Student: Which surface of the target does this binder cover?

Tutor: It covers a helical face and the neighbouring loop and strand of a THUMP domain-containing protein from Thermoprotei. All structures and outcomes here are computed predictions, with no binding measurements behind them.

Student: The target sequence is: MYSLKAIITVDYGKELRASLEIGDTLYPYDNLVRVGCSSYGGVLLLYTSLTYEDVVNLLRKSKLVYVKSITKVDICCPDDKELLMRCISEYLSSINAKVGKIKIYERGNLKKYLRDIYNFIKSFYERNSRLKLYIAPVDYKVCIGLTVNEV

The starting design, a minibinder of 67 residues, is: GPKYSPERMKFIREFRAEFLEKEVRKYEAQGFSKLEAEPLVLNIKEEQPSPEEIDKRFEEYKKRKGQ

Predicted complex (target, then binder):
Amino acid sequence: MYSLKAIITVDYGKELRASLEIGDTLYPYDNLVRVGCSSYGGVLLLYTSLTYEDVVNLLRKSKLVYVKSITKVDICCPDDKELLMRCISEYLSSINAKVGKIKIYERGNLKKYLRDIYNFIKSFYERNSRLKLYIAPVDYKVCIGLTVNEV
Amino acid sequence: GPKYSPERMKFIREFRAEFLEKEVRKYEAQGFSKLEAEPLVLNIKEEQPSPEEIDKRFEEYKKRKGQ
Repeated sequence: MYSLKAIITVDYGKELRASLEIGDTLYPYDNLVRVGCSSYGGVLLLYTSLTYEDVVNLLRKSKLVYVKSITKVDICCPDDKELLMRCISEYLSSINAKVGKIKIYERGNLKKYLRDIYNFIKSFYERNSRLKLYIAPVDYKVCIGLTVNEV
Repeated sequence: GPKYSPERMKFIREFRAEFLEKEVRKYEAQGFSKLEAEPLVLNIKEEQPSPEEIDKRFEEYKKRKGQ
């Protein structure tokens, strides 16, 4: 089974329709593509061998009506405050990364310690960095990804 | 990745949609609402059609069409 490549937010109630559209768009390039549902409404899980960049390019060309965002997943961390902070620190340090923008999807258990996460990440913040850090709770994990030059 | 012909891609889209809708109806028959059933169907990977099964069904479709 492929690893989780991206978390895709879609219109609430449109999960099946969006899954079909996403899968059909990617199928010619990866016929083992799978789109699953998280426990959160409007949050889909994309499993594919395609790169995040290929996925974004293909899905944007298709003008998918229900897709709101496509979030890169590099690793998934435990949904526990201290373990999550350690996981993020180890990941960013391992690639010597500083980040200029941070997007946290505020859902699930993460909401209870959101302020602590923001305060912790300040030490990796650099205003002029072109890196954007995504932090996305999904089910019992918190997945993170880095992108360049995202809005 | 290799591209599929328009006829093959149309078949794949229709087959996958029909397969998922059929699976939703199975859960509805067990008493689930459509909103409850759709996430269950999307997460059952062993019940989704393999590329090999889809290819087999496409070849069967082509044989019927050619007669």

What happens when binder Tyr4 goes to Ile?

Tutor: Predicted affinity decreases sharply. Tyr4, in the loop before helix 1, rests against target Tyr27 and Pro28 and hydrogen bonds to target Asn31. With Ile, the binder has no reliable placement, probably because both the ring and the hydroxyl are gone. The start remains the running best.

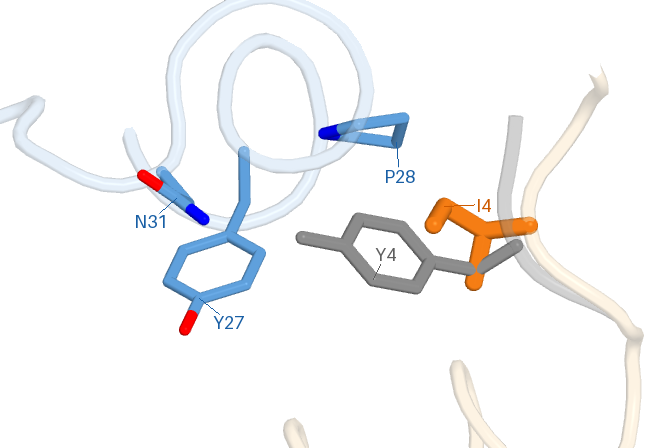
Tyr4 to Ile is overlaid on the earlier pose, with the old side chain gray, the new one orange, and target Tyr27, Pro28 and Asn31 blue. Only one of the repeated predictions is pictured each time, with dashes for its possible hydrogen bonds; a bond that most other predictions lack is treated as absent in the text.

Student: And its neighbour, Lys3 to Val?

Tutor: That variant is far inferior by the score. Lys3 only grazes target Pro28, yet Val leaves the binding mode uncertain. So slight a contact doesn't explain the loss.

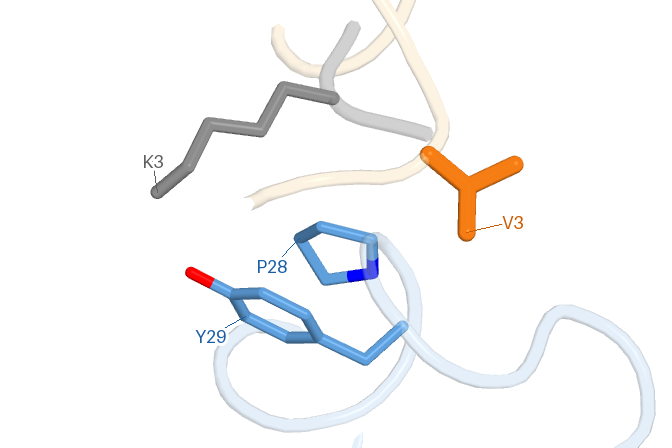
Lys3 to Val is shown with target Pro28 and Tyr29.

Student: What does Arg16 to Asp do?

Tutor: It brings a large decrease in predicted affinity. From helix 1, Arg16 lies over target Gly23 and Tyr27 and forms a salt bridge with target Asp24. Asp gives no dependable complex, plausibly because it is too short for that packing and carries the same charge as Asp24.

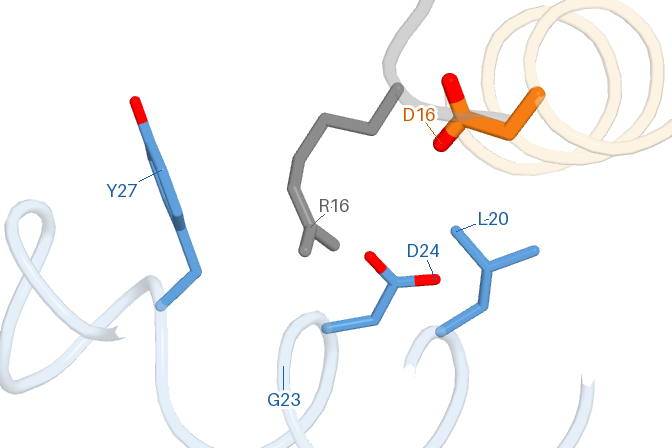
Arg16 to Asp is overlaid on the earlier pose beside target Leu20, Gly23, Asp24 and Tyr27.

Student: How about Lys45 to Glu?

Tutor: Predicted affinity is essentially unchanged. Lys45, in the loop after helix 2, touches target Arg34, and Glu keeps that contact while adding a salt bridge. The pairing may only just repay the cost of taking the charges partly out of water. The swap isn't kept.

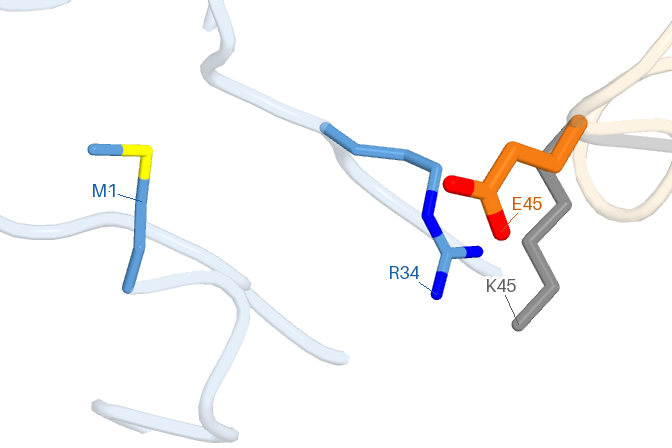
Lys45 to Glu is shown with target Met1 and Arg34.

Student: What comes of Ile12 to Trp?

Tutor: By the score, it is much inferior. Ile12 sits in helix 1 against the ring of target Tyr27, and with Trp the binder can't be placed with confidence. The large indole may not fit the space that Ile fills.

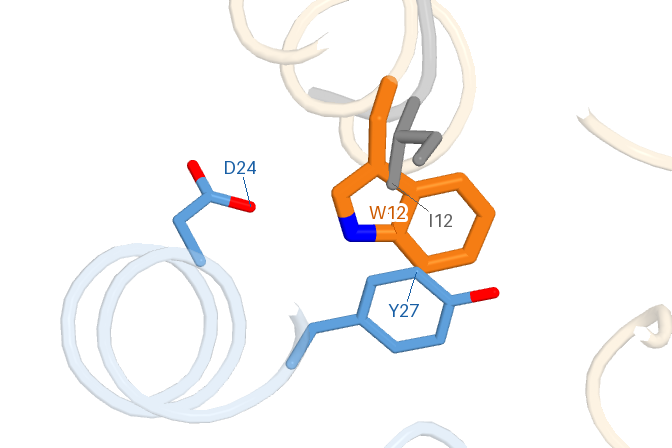
Ile12 to Trp appears beside target Asp24 and Tyr27.

Student: And Arg16 to Val?

Tutor: Predicted affinity decreases steeply, and no clear pose emerges. Val can't pair with target Asp24 and has little reach toward target Gly23 and Tyr27. Since it is neutral, losing what Arg provides seems to be damaging even without repulsion.

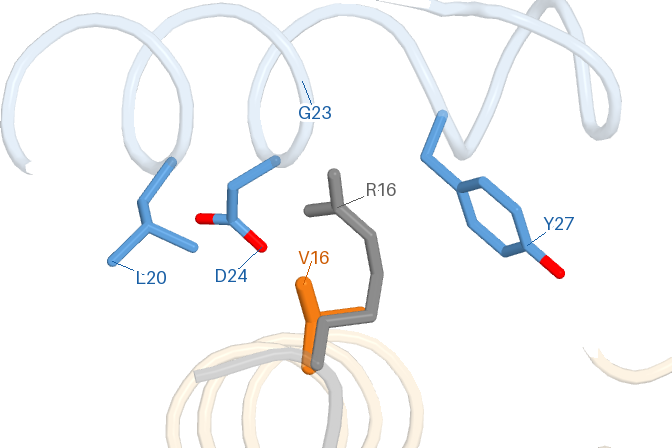
Arg16 to Val is shown with target Leu20, Gly23, Asp24 and Tyr27.

Student: How does Tyr4 to Leu fare?

Tutor: It is far inferior by the score, with its placement unresolved. Like Ile, Leu offers no flat ring to target Tyr27 and Pro28 and no side-chain hydrogen bond to target Asn31. Being hydrophobic is apparently not enough here.

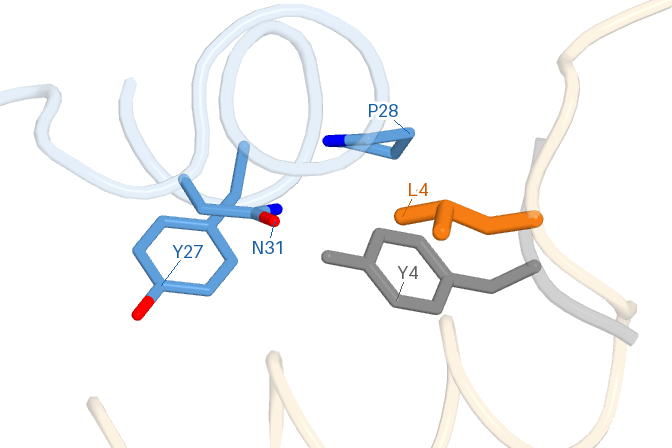
Tyr4 to Leu appears with target Tyr27, Pro28 and Asn31.

Student: What about Glu38 to Leu, in helix 2?

Tutor: The variant is about level with the running best by the score. Leu leans on target Leu16, as Glu does. Elsewhere, binder Arg16 loses contact with target Gly23, and binder Leu42 with target Leu16, which may cancel any benefit from a greasier side chain. The start stays in place.

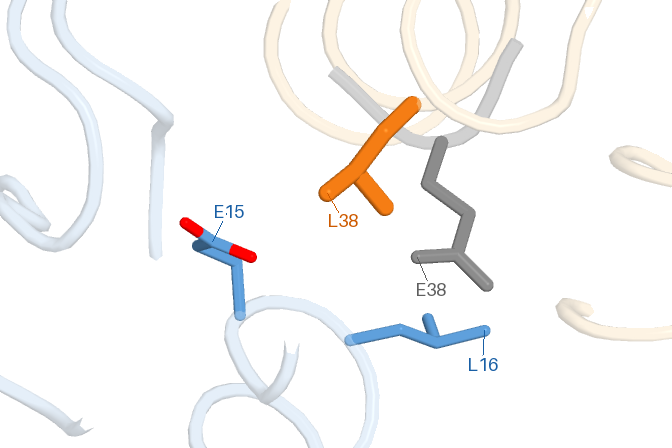
Glu38 to Leu is shown with target Glu15 and Leu16.

Student: What follows from Pro51 to Ser?

Tutor: Predicted affinity decreases greatly. Pro51, in helix 3, nestles against target Asn31 and Leu32, whereas Ser yields no trustworthy arrangement. Proline's ring supplies both a nonpolar surface and a stiff backbone, and either could matter.

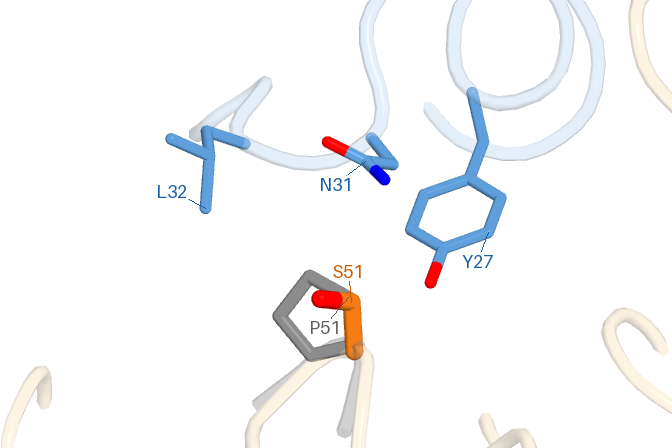
Pro51 to Ser appears with target Tyr27, Asn31 and Leu32.

Student: And Glu46 to Asn?

Tutor: Predicted affinity increases, and this variant becomes the running best. Neither side chain holds a steady contact with the target from this loop position, and binder Ile54 even loses its contact with target Tyr27, so the contacts don't account for the gain. Asn might suit the loop's shape better. It is carried forward.

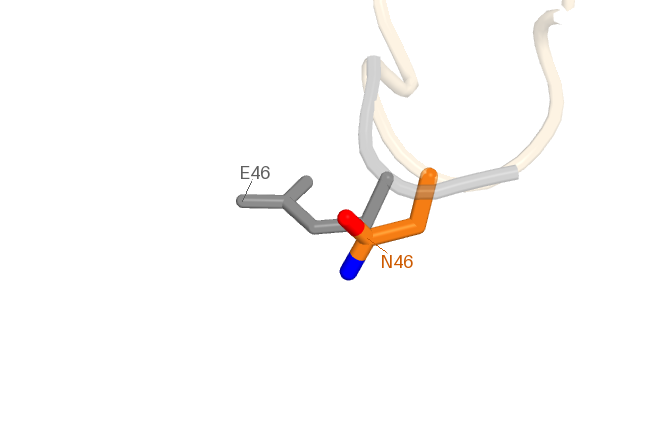
Glu46 to Asn is shown with no target residue near enough to draw.

Student: On that background, what does Ile12 to Val do?

Tutor: The result is much inferior by the score, and the pose becomes uncertain. Val keeps the branching of Ile but is one carbon smaller. Taken with Trp, this suggests that the contact with target Tyr27 needs a closely matched size.

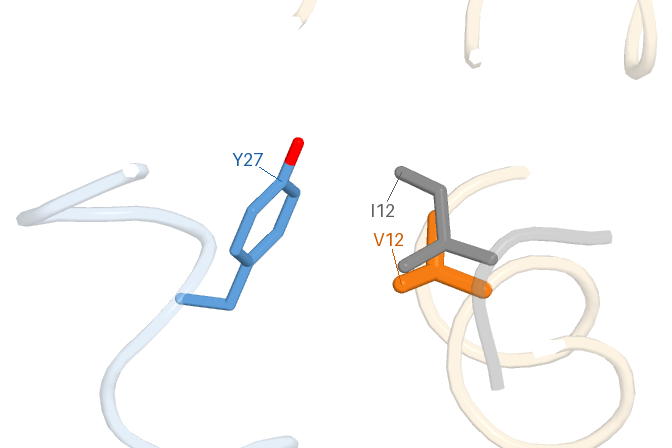
Ile12 to Val appears beside target Tyr27.

Student: How about Pro39 to Val?

Tutor: There is a large decrease in predicted affinity. Pro39, in helix 2, meets Cys37 on the target's strand, and with Val no convincing complex forms. Both are small and nonpolar, so proline's effect on the backbone may be what counts.

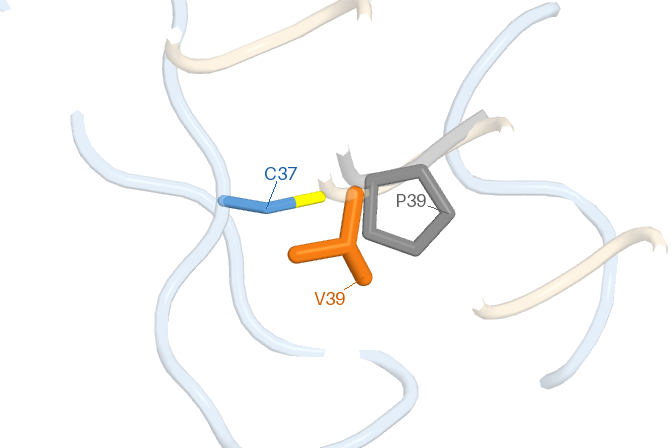
Pro39 to Val is shown with target Cys37.

Student: And Arg16 to Glu?

Tutor: By the score it is far inferior, again without a reliable pose. Glu is longer than Asp, but it still replaces the salt bridge to target Asp24 with a like charge. All three swaps here point to a need for length and positive charge.

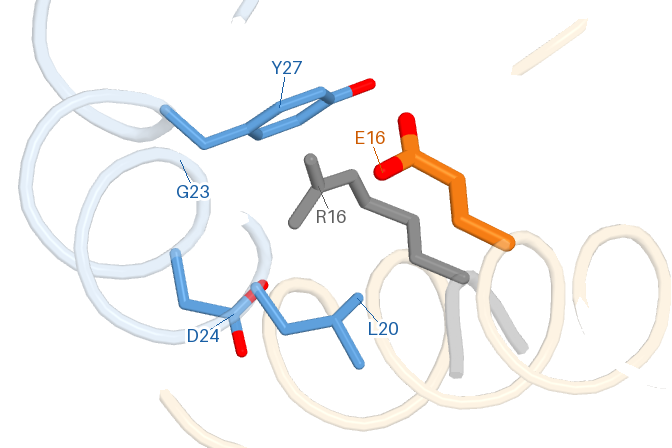
Arg16 to Glu is overlaid on the earlier pose beside target Leu20, Gly23, Asp24 and Tyr27.

Student: What happens with binder Leu20 to Asp?

Tutor: Predicted affinity decreases heavily. This helix 1 leucine packs against the target's own Leu16 and Leu20, and with Asp the binder finds no settled position. A carboxylate on that oily patch would probably shed water without gaining a polar partner.

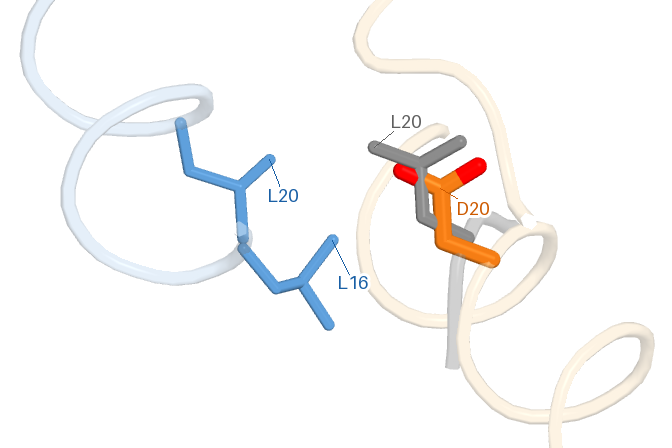
Binder Leu20 to Asp is overlaid on the earlier pose beside target Leu16 and Leu20.

Student: How does Met9 to Tyr compare?

Tutor: It is greatly inferior by the score. In the running best, Met9 reaches from helix 1 to target Asp24 and Pro28, while the Tyr variant has no dependable interface. A flexible chain may settle where a rigid ring cannot.

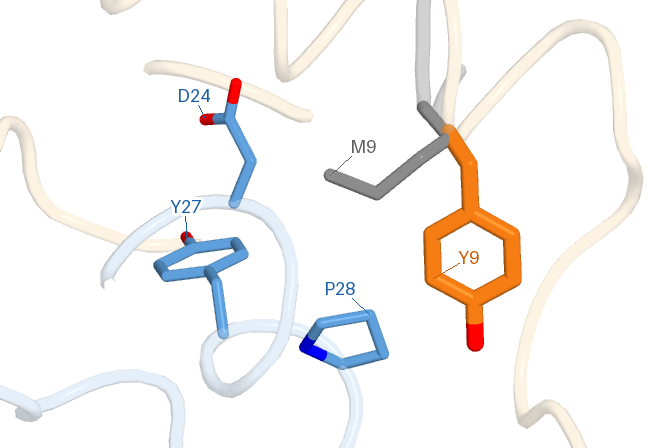
Met9 to Tyr appears with target Asp24, Tyr27 and Pro28.

Student: And Arg13 to Lys?

Tutor: Predicted affinity increases substantially. Lys touches target Asp24 from helix 1 just as Arg does, keeping a positive charge near the acid. The contacts change elsewhere: binder Leu42 gains a backbone-to-backbone hydrogen bond with target Cys37, while binder Asn43 loses its bond to that residue's backbone. Binder Ile44 now lies against target Arg34 and hydrogen bonds to it through its own backbone. The slimmer Lys may let the binder sit better along the strand, though that link is an inference. The running best now carries Lys13 and Asn46.

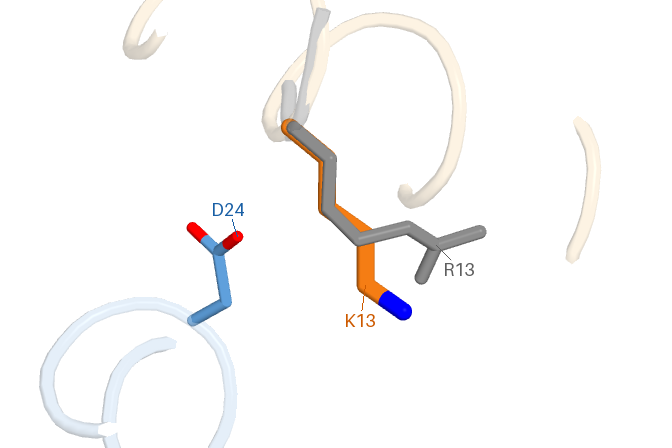
Arg13 to Lys is shown with target Asp24.

Student: What does Leu35 to Gly do?

Tutor: That variant is far inferior by the score. Leu35, in helix 2, only brushes target Tyr12 and Gly13, and Gly makes no lasting contact. Farther off, target Arg34 loses a hydrogen bond with the backbone of binder Asn46 and its packing with binder Gln48. Glycine may loosen the helix and disturb the loop that follows.

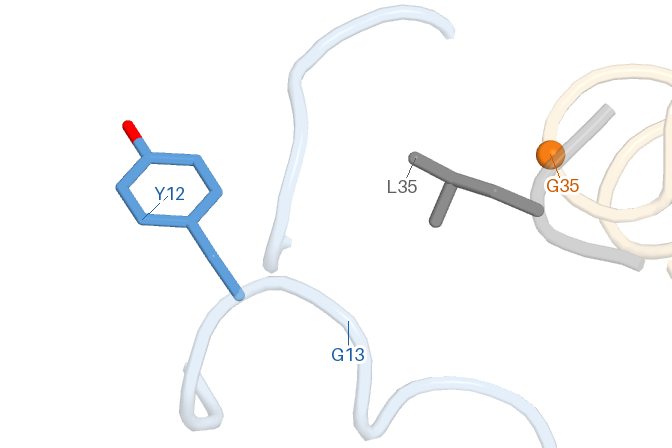
Leu35 to Gly appears with target Tyr12 and Gly13.

Student: What about Lys3 to Ile?

Tutor: Predicted affinity decreases sharply, and the placement is in doubt. Lys3 makes only glancing contact with target Pro28 and Asn31, which again explains little. Val and Ile are both nonpolar and branched next to the backbone, so perhaps this loop tolerates that kind of residue poorly.

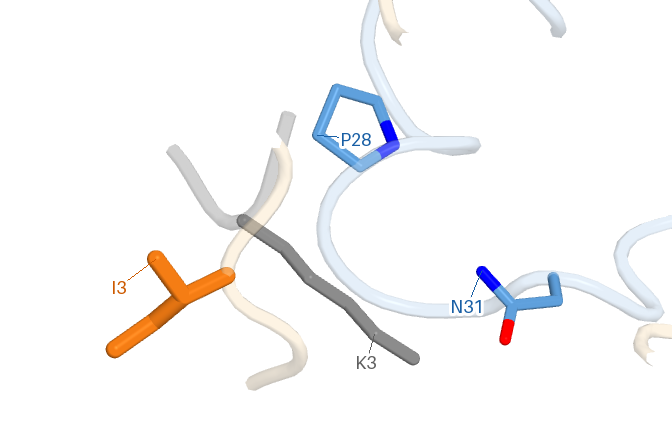
Lys3 to Ile is shown with target Pro28 and Asn31.

Student: And Ile12 to Glu?

Tutor: It is much inferior by the score, with no clear binding mode. Glu puts a charge where Ile offers a nonpolar surface to target Tyr27. Alongside Trp and Val, it suggests that both shape and hydrophobicity matter there.

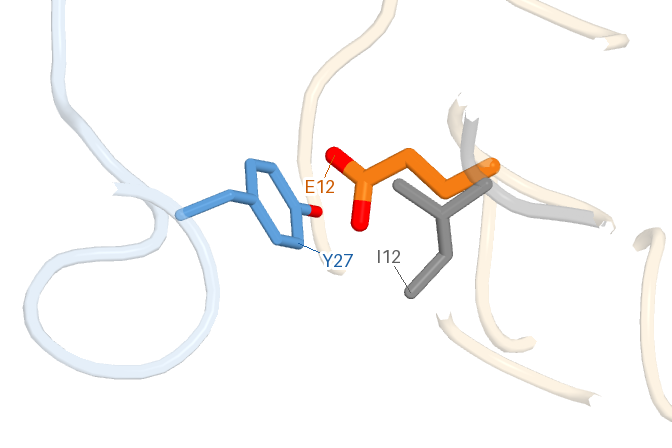
Ile12 to Glu is overlaid on the earlier pose beside target Tyr27.

Student: Which design ranks highest overall?

Tutor: The one combining Glu46 to Asn with Arg13 to Lys, whose predicted affinity is far above the start's and whose interface is confidently modelled. Its sequence is: GPKYSPERMKFIKEFRAEFLEKEVRKYEAQGFSKLEAEPLVLNIKNEQPSPEEIDKRFEEYKKRKGQ

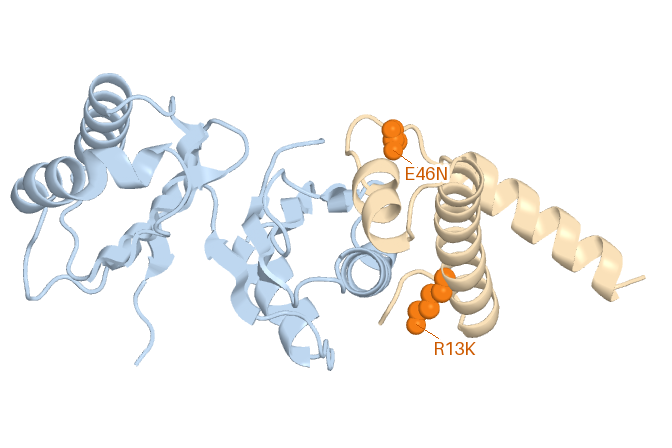
The whole final complex shows the target in pale blue and the binder in pale orange, with the side chains that differ from the start as orange spheres.

Student: So what does this target want from a binder?

Tutor: The predictions favor a close fit around target Tyr27 and Pro28, supplied by the binder's aromatic, hydrogen-bonding Tyr4, flexible Met9 and medium-sized, nonpolar Ile12. Near target Asp24 they favor positive side chains, with Arg16 making the salt bridge and Lys preferred over Arg at position 13. The target's Leu16 and Leu20 call for nonpolar cover from binder Ala17, Leu20 and Leu42.

Along the strand, the favored design uses its backbone, bonding binder Leu42 to target Cys37 and binder Ile44 and Asn46 to target Arg34. Binder Pro51 covers target Asn31 and Leu32. The predictions also favor keeping the binder's Lys3, Leu35 and Pro39, although none is a main contact in the final complex.

They disfavor acids at binder positions 12, 16 and 20, a short nonpolar residue at 16, aliphatic replacements at 3 or 4, a bulky ring at 9, resizing Ile12, and Ser in place of Pro51. An added salt bridge at 45 or a greasier residue at 38 brings no clear predicted gain.